Scientist: The starting design is an antibody Fv against a helix-turn-helix transcriptional regulator from Bacilli.

Target: MAKICPRGFQPEDLEKPTPLLHLLYTQNILQGRWKLLILDFLAKGPQRFSQLQRHLGNLSQGSLTKQLKEMEADGLLQKEIYPQVPPRVDYQLTHKGRDLLPILELMVAYGQAHMPAVEDRENNQRP

Starting design: VH: QVQLKQSGPGLVQPGGSLSITCTVSGFSLDDYFMHWVRQSPGKGLEWLGVILVSGGAVYNTPFTSRLSINKDNSKSQVFFKMNSLQSNDTAIYYCARFPSRYSDSSAYWGQGTLVTVSA VL: DIQMTQSPVILSVSPGERVSFSCRASQSVFNLLHWYQQRTNGSPRLLIKYATTLQSGIPSRFSGSGSGTDFTLSINSVESEDIADYYCQQSVGYTSTFGAGTKLELK

Folding the sequences together gives this model.
């Protein structure tokens, strides 16, 4: 409920299928610091937990676990367990998750067009 | 190795329907969107729509009421159906895979299917 | 709708000349712009992707430049095998549009 209901938004507005409702849905499944980065890395193929953790730098095991569980609950990714000894567990995007990739591509293109040059930066615009 | 092979009828009567099957090899429909484009002397290359990995589709606005794109990932097949054809729908119809940043960024096009709508 | 305008309609050049094809978008397409070659009776063939990246297997005489709304495809020394139609394509989001094309012919 809190994830979908921005400040000033009335409950009855959430029951109408409007463009704002669709935007809020997508915002909710992508919210936070890490989920877009996880999507970007998984777009390159299946990854183990340790690969994701290393890619995300200082993210703790508990924090990464929380992100992955939320994304799995939202239907964006799934575990793939390979029958071997020891078992191999990969995370990969679902079909629903892969449908987001054009949005990520456009976000990259926007950043390429608008990110200031390092020599001229007054503030870092990195996510 | 990547191939897009098209089938479907070449002659349609006015008001009739068009069905084309695009069979892909060398990649999986679990990983790539598939687009449809037509080409005519009067309008050049015209984008018609796309089918997403999930099976959802996005259509170019003029075609939303008469175009349906579906697929069967297990058969590596994409199905294009358009209804209510008129003479100005005469064109070469292509299935295509467009460049993508997150996978093989090459583009591939089917051989085209010439569709003639008799006057 | 993002409209793609190509100019000129026809380019007539002699072998060995440098030629440039222009493509303009009605609004920014960032670098999400691709160039195709189509020979008579052929399907479109990707030349340049993402405005400037040469596709594998395409001769280095082809190059692309531009971003935002104004884009250029160049051939630095035209060869007879380059006789074809040339199209630009924008791929913003889930949809796409193509320019009307430029025909390259030899004098």
């Amino acid at each position: 409920m809190a994830k979908i209901c921005p400040r000033g938004f009335q409950p009855e507005d959430l029951e109408k299928p409007t463009p704002l409702l669709h935007l809020l849905y997508t915002q909710n499944i992508l919210q936070g610091r890490w989920k877009l980065l996880i999507l970007d890395f998984l777009a390159k193929g299946p990854q183990r937990f340790s690969q994701l953790q290393r890619h995300l730098g200082n993210l703790s095991q508990g924090s990464l676990t929380k992100q992955l569980k939320e994304m799995e609950a939202d239907g964006l990714l799934q575990k793939e367990i390979y029958p071997q000894v020891p078992p191999r567990v990969d995370y990969q995007l679902t079909h629903k998750g892969r449908d987001l990739l054009p949005i990520l591509e456009l976000m990259v293109a926007y950043g390429q067009a608008h990110m200031p040059a390092v020599e001229d930066r007054e503030n870092n615009q990195r996510p | 190795q990547v191939q897009l092979k098209q089938s479907g009828p070449g002659l349609v009567q006015p008001g009739g329907s068009l069905s084309i099957t695009c069979t892909v090899s060398g990649f999986s429909l679990d990983d790539y969107f598939m687009h449809w484009v037509r080409q005519s002397p009067g309008k050049g290359l015209e984008w018609l729509g796309v089918i997403l990995v999930s099976g959802g589709a996005v259509y170019n606005t003029p075609f939303t009421s008469r175009l349906s794109i579906n697929k069967d990932n297990s058969k590596s097949q994409v199905f294009f159906k358009m209804n209510s054809l008129q003479s100005n729908d005469t064109a070469i119809y292509y299935c295509a895979r467009f460049p993508s940043r997150y996978s093989d960024s090459s583009a591939y096009w089917g051989q085209g299917t010439l569709v003639t709508v008799s006057a | 709708d993002i409209q793609m305008t190509q100019s000129p309609v026809i380019l007539s050049v002699s072998p060995g000349e440098r030629v440039s094809f222009s493509c303009r978008a009605s609004q920014s397409v960032f670098n999400l712009l691709h160039w195709y070659q189509q020979r008579t009776n052929g399907s479109p063939r990707l030349l340049i992707k993402y405005a400037t990246t040469l596709q594998s297997g395409i001769p280095s005489r082809f190059s692309g430049s531009g971003s935002g709304t104004d884009f250029t495809l160049s051939i630095n020394s035209v060869e007879s095998e380059d006789i074809a139609d040339y199209y630009c394509q924008q791929s913003v989001g889930y949809t796409s549009t193509f320019g009307a094309g430029t025909k390259l012919e030899l004098k």

How does it sit?

Colleague: All structures and outcomes here are computed, not measured. Numbering runs sequentially along each chain, and residues not marked heavy or light are the target's. The Fv lies along a helical stretch from H95 to A113. Heavy CDR-H1 and H2 meet H95, R98 and D99, H3 reaches E105 and D40, and the light loops cover D99 to A113.

Scientist: Assume heavy S54V is introduced. Is binding predicted to drop?

Colleague: Yes, it's predicted to drop. The CDR-H2 serine rests on H95 and hydrogen-bonds to D99 through backbone and side chain. The mutant has no reliable pose, but valine's lack of a hydroxyl is a plausible cause.

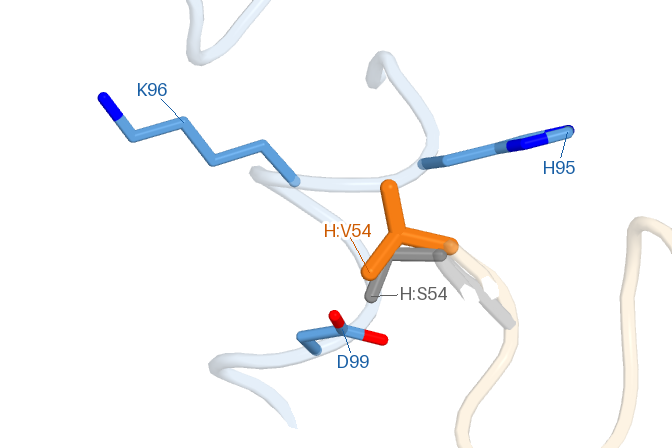
Heavy S54V overlaid on the earlier pose near H95, K96 and D99, with the old side chain gray, the new orange and target residues blue. Dashes in these pictures mark polar contacts in a single prediction; the discussion ignores those that don't recur across predictions.

Scientist: Is heavy R101L with light F30Y better, worse or the same?

Colleague: Better, in the prediction. In CDR-H3, leucine keeps arginine's contact with E105, adds a backbone hydrogen bond to it and reaches hydrophobic V108. The CDR-L1 tyrosine covers L106, A109, Y110 and A113, as phenylalanine does. The new contacts are leucine's, though either mutation could contribute. Both enter the working design.

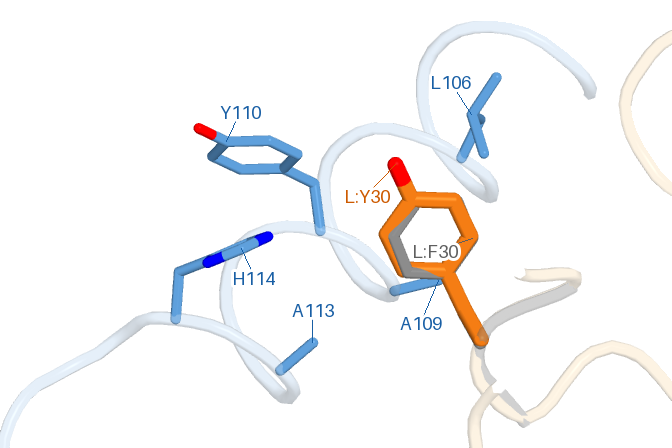
Light F30Y beside L106, A109, Y110, A113 and H114.

Scientist: Evaluate heavy S100F: better binder, worse or equivalent?

Colleague: A better predicted binder. The CDR-H3 serine only grazes E105, whereas phenylalanine lies against target L101, P102 and E105, probably filling unused space. Heavy Y102 loses its E105 contact, but the mutation carries forward.

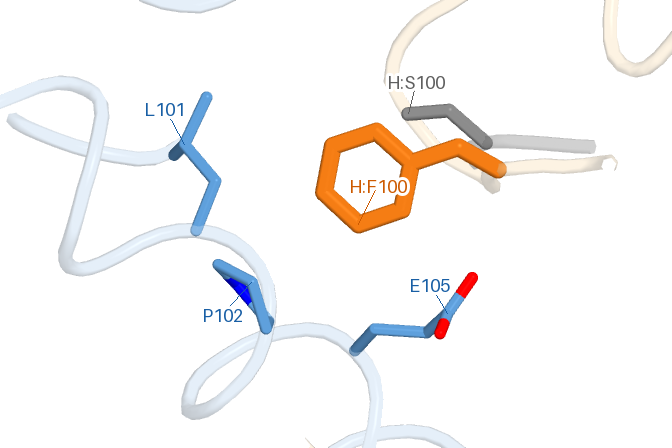
Heavy S100F with target L101, P102 and E105.

Scientist: What does heavy D31I with light S91R do to affinity?

Colleague: Predicted affinity increases. Isoleucine trades a CDR-H1 salt bridge to R98 for packing against it. In CDR-L3, arginine turns a glancing contact with E105 into a salt bridge, and heavy Y102 regains E105. Pairing that acid may outweigh the lost bridge, but neither mutation is tested alone. Both stay.

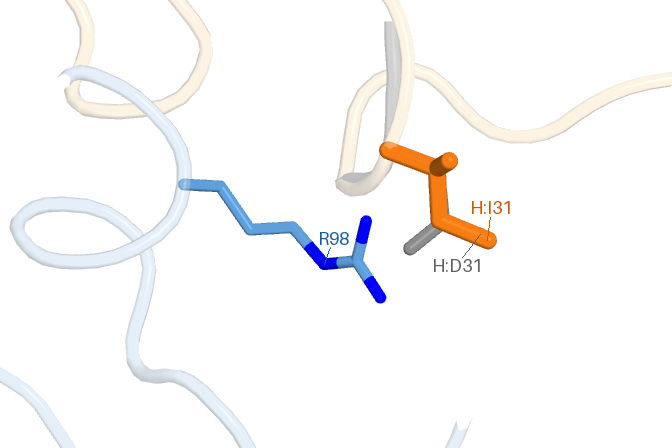
Heavy D31I beside R98.

Scientist: Is heavy G56K/S103E an improvement or a regression?

Colleague: Neither; it's predicted to perform on par. Neither original residue touches the target steadily. Lysine brushes D99 and glutamate forms a salt bridge with R98, while heavy Y102 loses E105. Exposed charge pairs may gain little over contact with water. The working design stands.

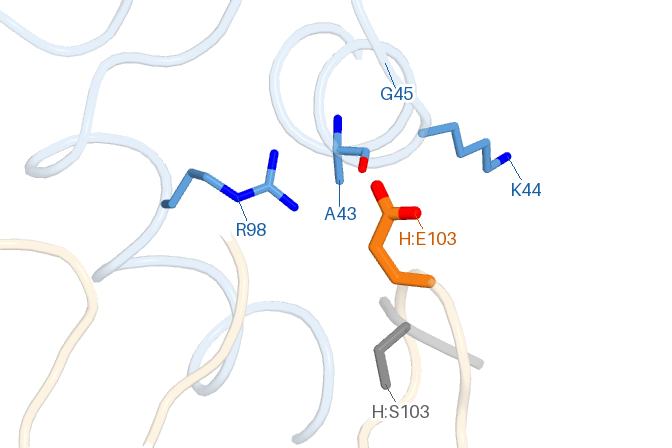
Heavy S103E near A43, K44, G45 and R98.

Scientist: Is heavy L101P with light Y94E an upgrade?

Colleague: No, it's a large predicted downgrade, with no dependable pose. Proline lacks the amide hydrogen for a backbone bond like leucine's to E105. Light Y94 bonds to D99's backbone and covers P102 and I103, where glutamate would put charge against nonpolar surface. Either could be responsible.

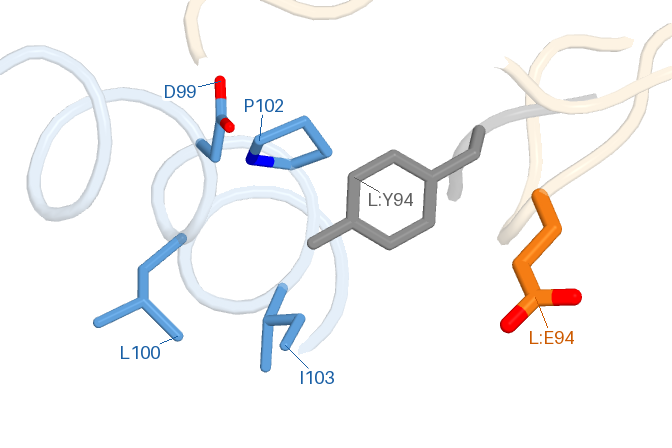
Light Y94E overlaid on the earlier pose near D99, L100, P102 and I103.

Scientist: Assume heavy F33E with light G93R. Is binding predicted to drop?

Colleague: Yes, it's predicted to drop sharply. The CDR-H1 phenylalanine lies against D99 and P102; glutamate scarcely reaches P102. Arginine loses glycine's faint P102 contact and finds no steady partner. Heavy Y102 also loses E105, and light Y94 loses I103. Swapping a ring for an acid beside D99 probably contributes.

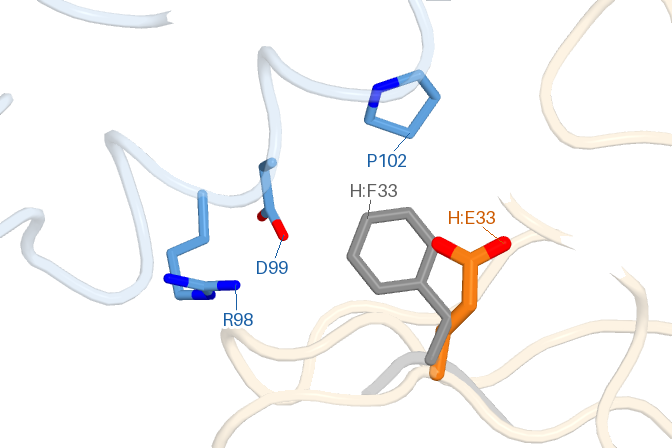
Heavy F33E near R98, D99 and P102.

Scientist: How does heavy V53R/Y102E compare with the working design?

Colleague: Far worse in the prediction, and no convincing pose emerges. Valine nestles against H95 and R98, where arginine might be repelled. Tyrosine hydrogen-bonds to D40 and contacts A43, target L101, L104 and E105, so glutamate would face two acids.

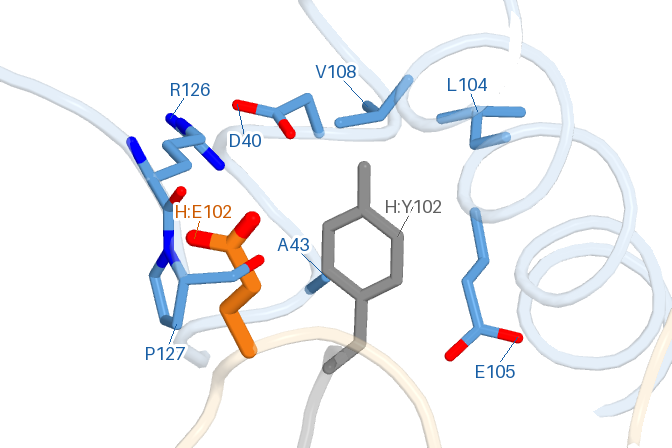
Heavy Y102E overlaid on the earlier pose near D40, A43, L104, E105, V108, R126 and P127.

Scientist: Evaluate light L32Y/Y94S as a binder.

Colleague: A much worse predicted binder. Replacing the CDR-L1 leucine with tyrosine adds a hydrogen bond to E105's backbone but gives up L106. Serine loses the D99 bond and I103, and only skims P102. Heavy F33 also loses D99, and light Y30 loses Y110. The new bond apparently cannot repay so much lost packing.

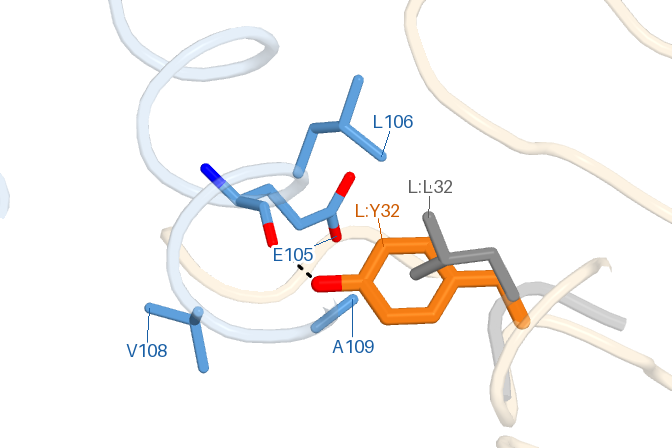
Light L32Y with E105, L106, V108 and A109.

Scientist: What effect does light V92I have on affinity?

Colleague: No discernible predicted effect. Both side chains rest on L106 from CDR-L3, and the extra carbon finds no new partner. Valine stays.

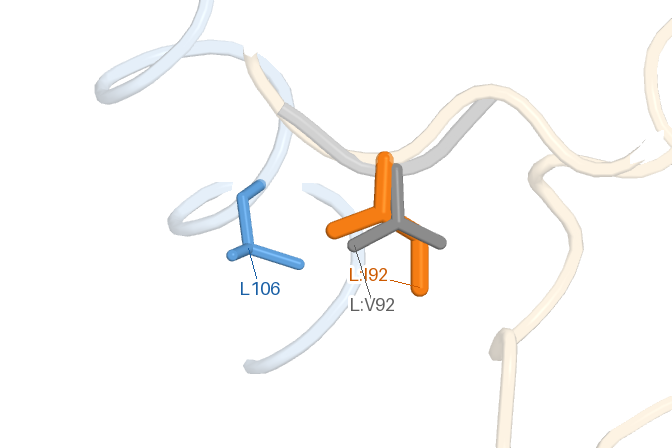
Light V92I beside L106.

Scientist: Is heavy L101I with light G93T an improvement or a regression?

Colleague: A predicted regression. Isoleucine retains leucine's contacts, threonine touches L106 instead of grazing P102, and light Y50 gains packing on E105. However, heavy I31 loses R98 and heavy Y102 loses E105. The local contacts don't explain the drop; a small shift in seating might.

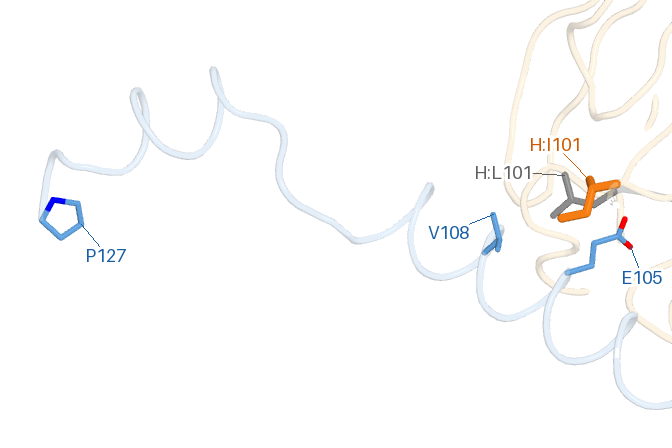
Heavy L101I near E105, V108 and P127.

Scientist: Is heavy Y102R an upgrade?

Colleague: No, it's a large predicted downgrade. Arginine makes a salt bridge with D40 but loses the ring's packing against D40, A43, target L101, L104 and E105. This lone mutation suggests that filling the site matters more than matching its charge.

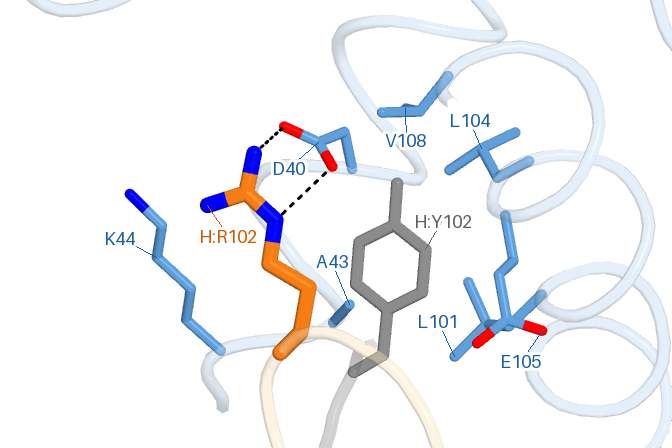
Heavy Y102R among target D40, A43, K44, L101, L104, E105 and V108.

Scientist: Assume heavy S54P/Y102H. Is binding predicted to drop?

Colleague: Yes, it's predicted to drop steeply, leaving no trustworthy pose. Proline removes the hydroxyl and amide hydrogen available to D99. Histidine is shorter and more polar than tyrosine, and may not span the hydrophobic site to D40. Their effects can't be separated.

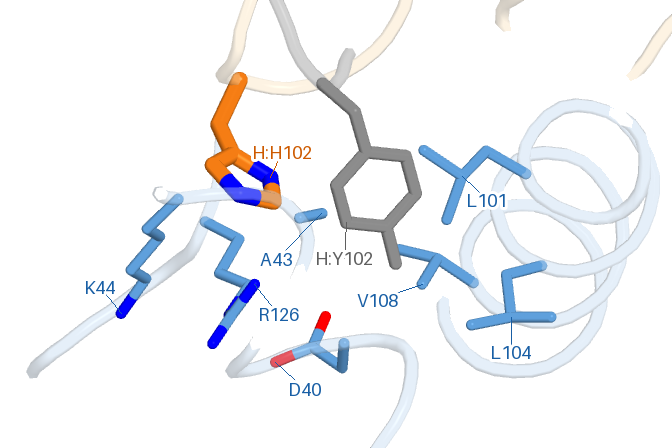
Heavy Y102H overlaid on the earlier pose near target D40, A43, K44, L101, L104, V108 and R126.

Scientist: Is heavy F33W/L101S better, worse or the same?

Colleague: Worse, as modelled. Tryptophan keeps phenylalanine's contacts and adds a hydrogen bond to D99. Serine adds one to E105 but loses V108, while heavy I31 loses R98. Again, the packing may be worth more than the added bonds.

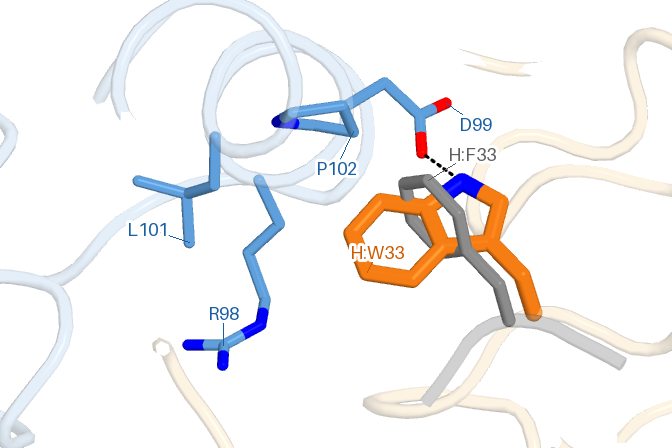
Heavy F33W with target R98, D99, L101 and P102.

Scientist: Evaluate light Y30H as a binder.

Colleague: A worse predicted binder. Histidine keeps A109 and Y110 but loses L106 and A113. This largely nonpolar patch seems to suit a bigger, less polar ring.

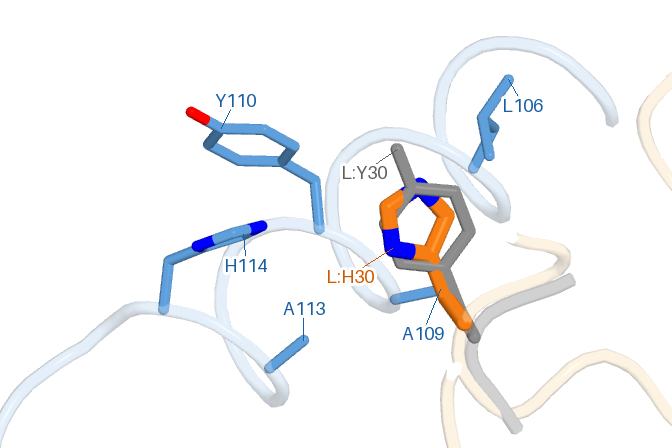
Light Y30H near L106, A109, Y110, A113 and H114.

Scientist: What does heavy L101K with light N31V do to affinity?

Colleague: Nothing discernible in the prediction. Lysine keeps the E105 backbone bond and the packing on E105 and V108, its carbon chain presumably standing in for leucine. Valine replaces asparagine's hydrogen bond to Q112 with packing. Neither is adopted.

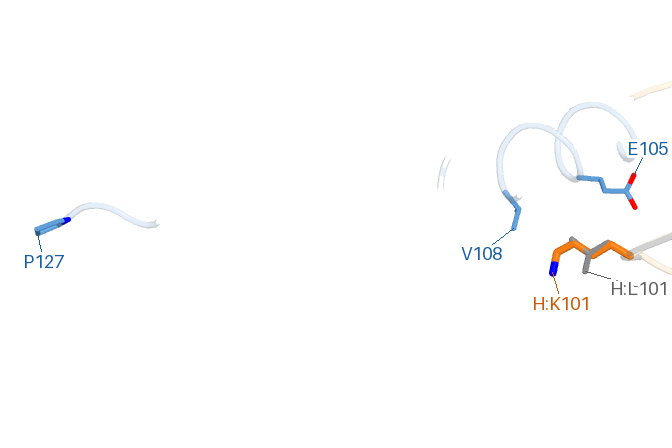
Heavy L101K near E105, V108 and P127.

Scientist: Which design is best overall?

Colleague: The one with heavy D31I/S100F/R101L and light F30Y/S91R. It's predicted to bind far better than the start, with moderate confidence in the interface.

Final design: VH: QVQLKQSGPGLVQPGGSLSITCTVSGFSLDIYFMHWVRQSPGKGLEWLGVILVSGGAVYNTPFTSRLSINKDNSKSQVFFKMNSLQSNDTAIYYCARFPFLYSDSSAYWGQGTLVTVSA VL: DIQMTQSPVILSVSPGERVSFSCRASQSVYNLLHWYQQRTNGSPRLLIKYATTLQSGIPSRFSGSGSGTDFTLSINSVESEDIADYYCQQRVGYTSTFGAGTKLELK

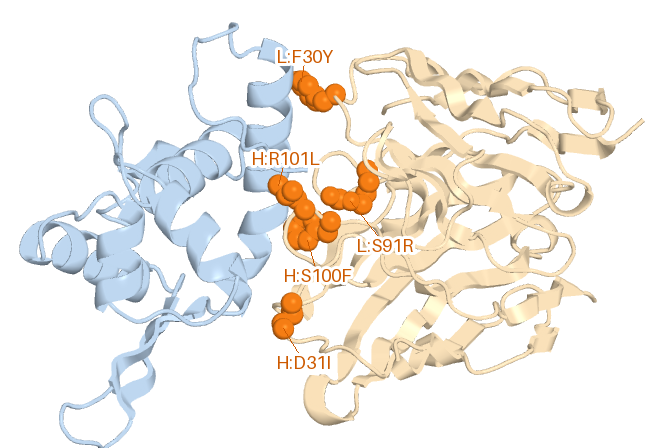
The final complex, target pale blue and binder pale orange, with side chains that differ from the start as orange spheres.

Scientist: What does this target want from a binder?

Colleague: The predictions favor broad packing along the helix, with a few well-placed polar partners. The clearest evidence supports tyrosine at heavy 102 reaching D40, phenylalanine at heavy 100 against P102, a large ring at light 30 spanning L106 to A113, and serine at heavy 54 bonding to D99.

Paired mutations more tentatively favor keeping heavy F33 and light Y94 around P102, leucine or lysine at heavy 101 against V108, and heavy I31 with light R91, facing R98 and E105 respectively. Light 92 accepts valine or isoleucine.

The predictions argue against trading aromatic packing for charge or smaller polar groups and, less firmly, against proline where the backbone hydrogen-bonds. An extra hydrogen bond or salt bridge does not guarantee better predicted binding.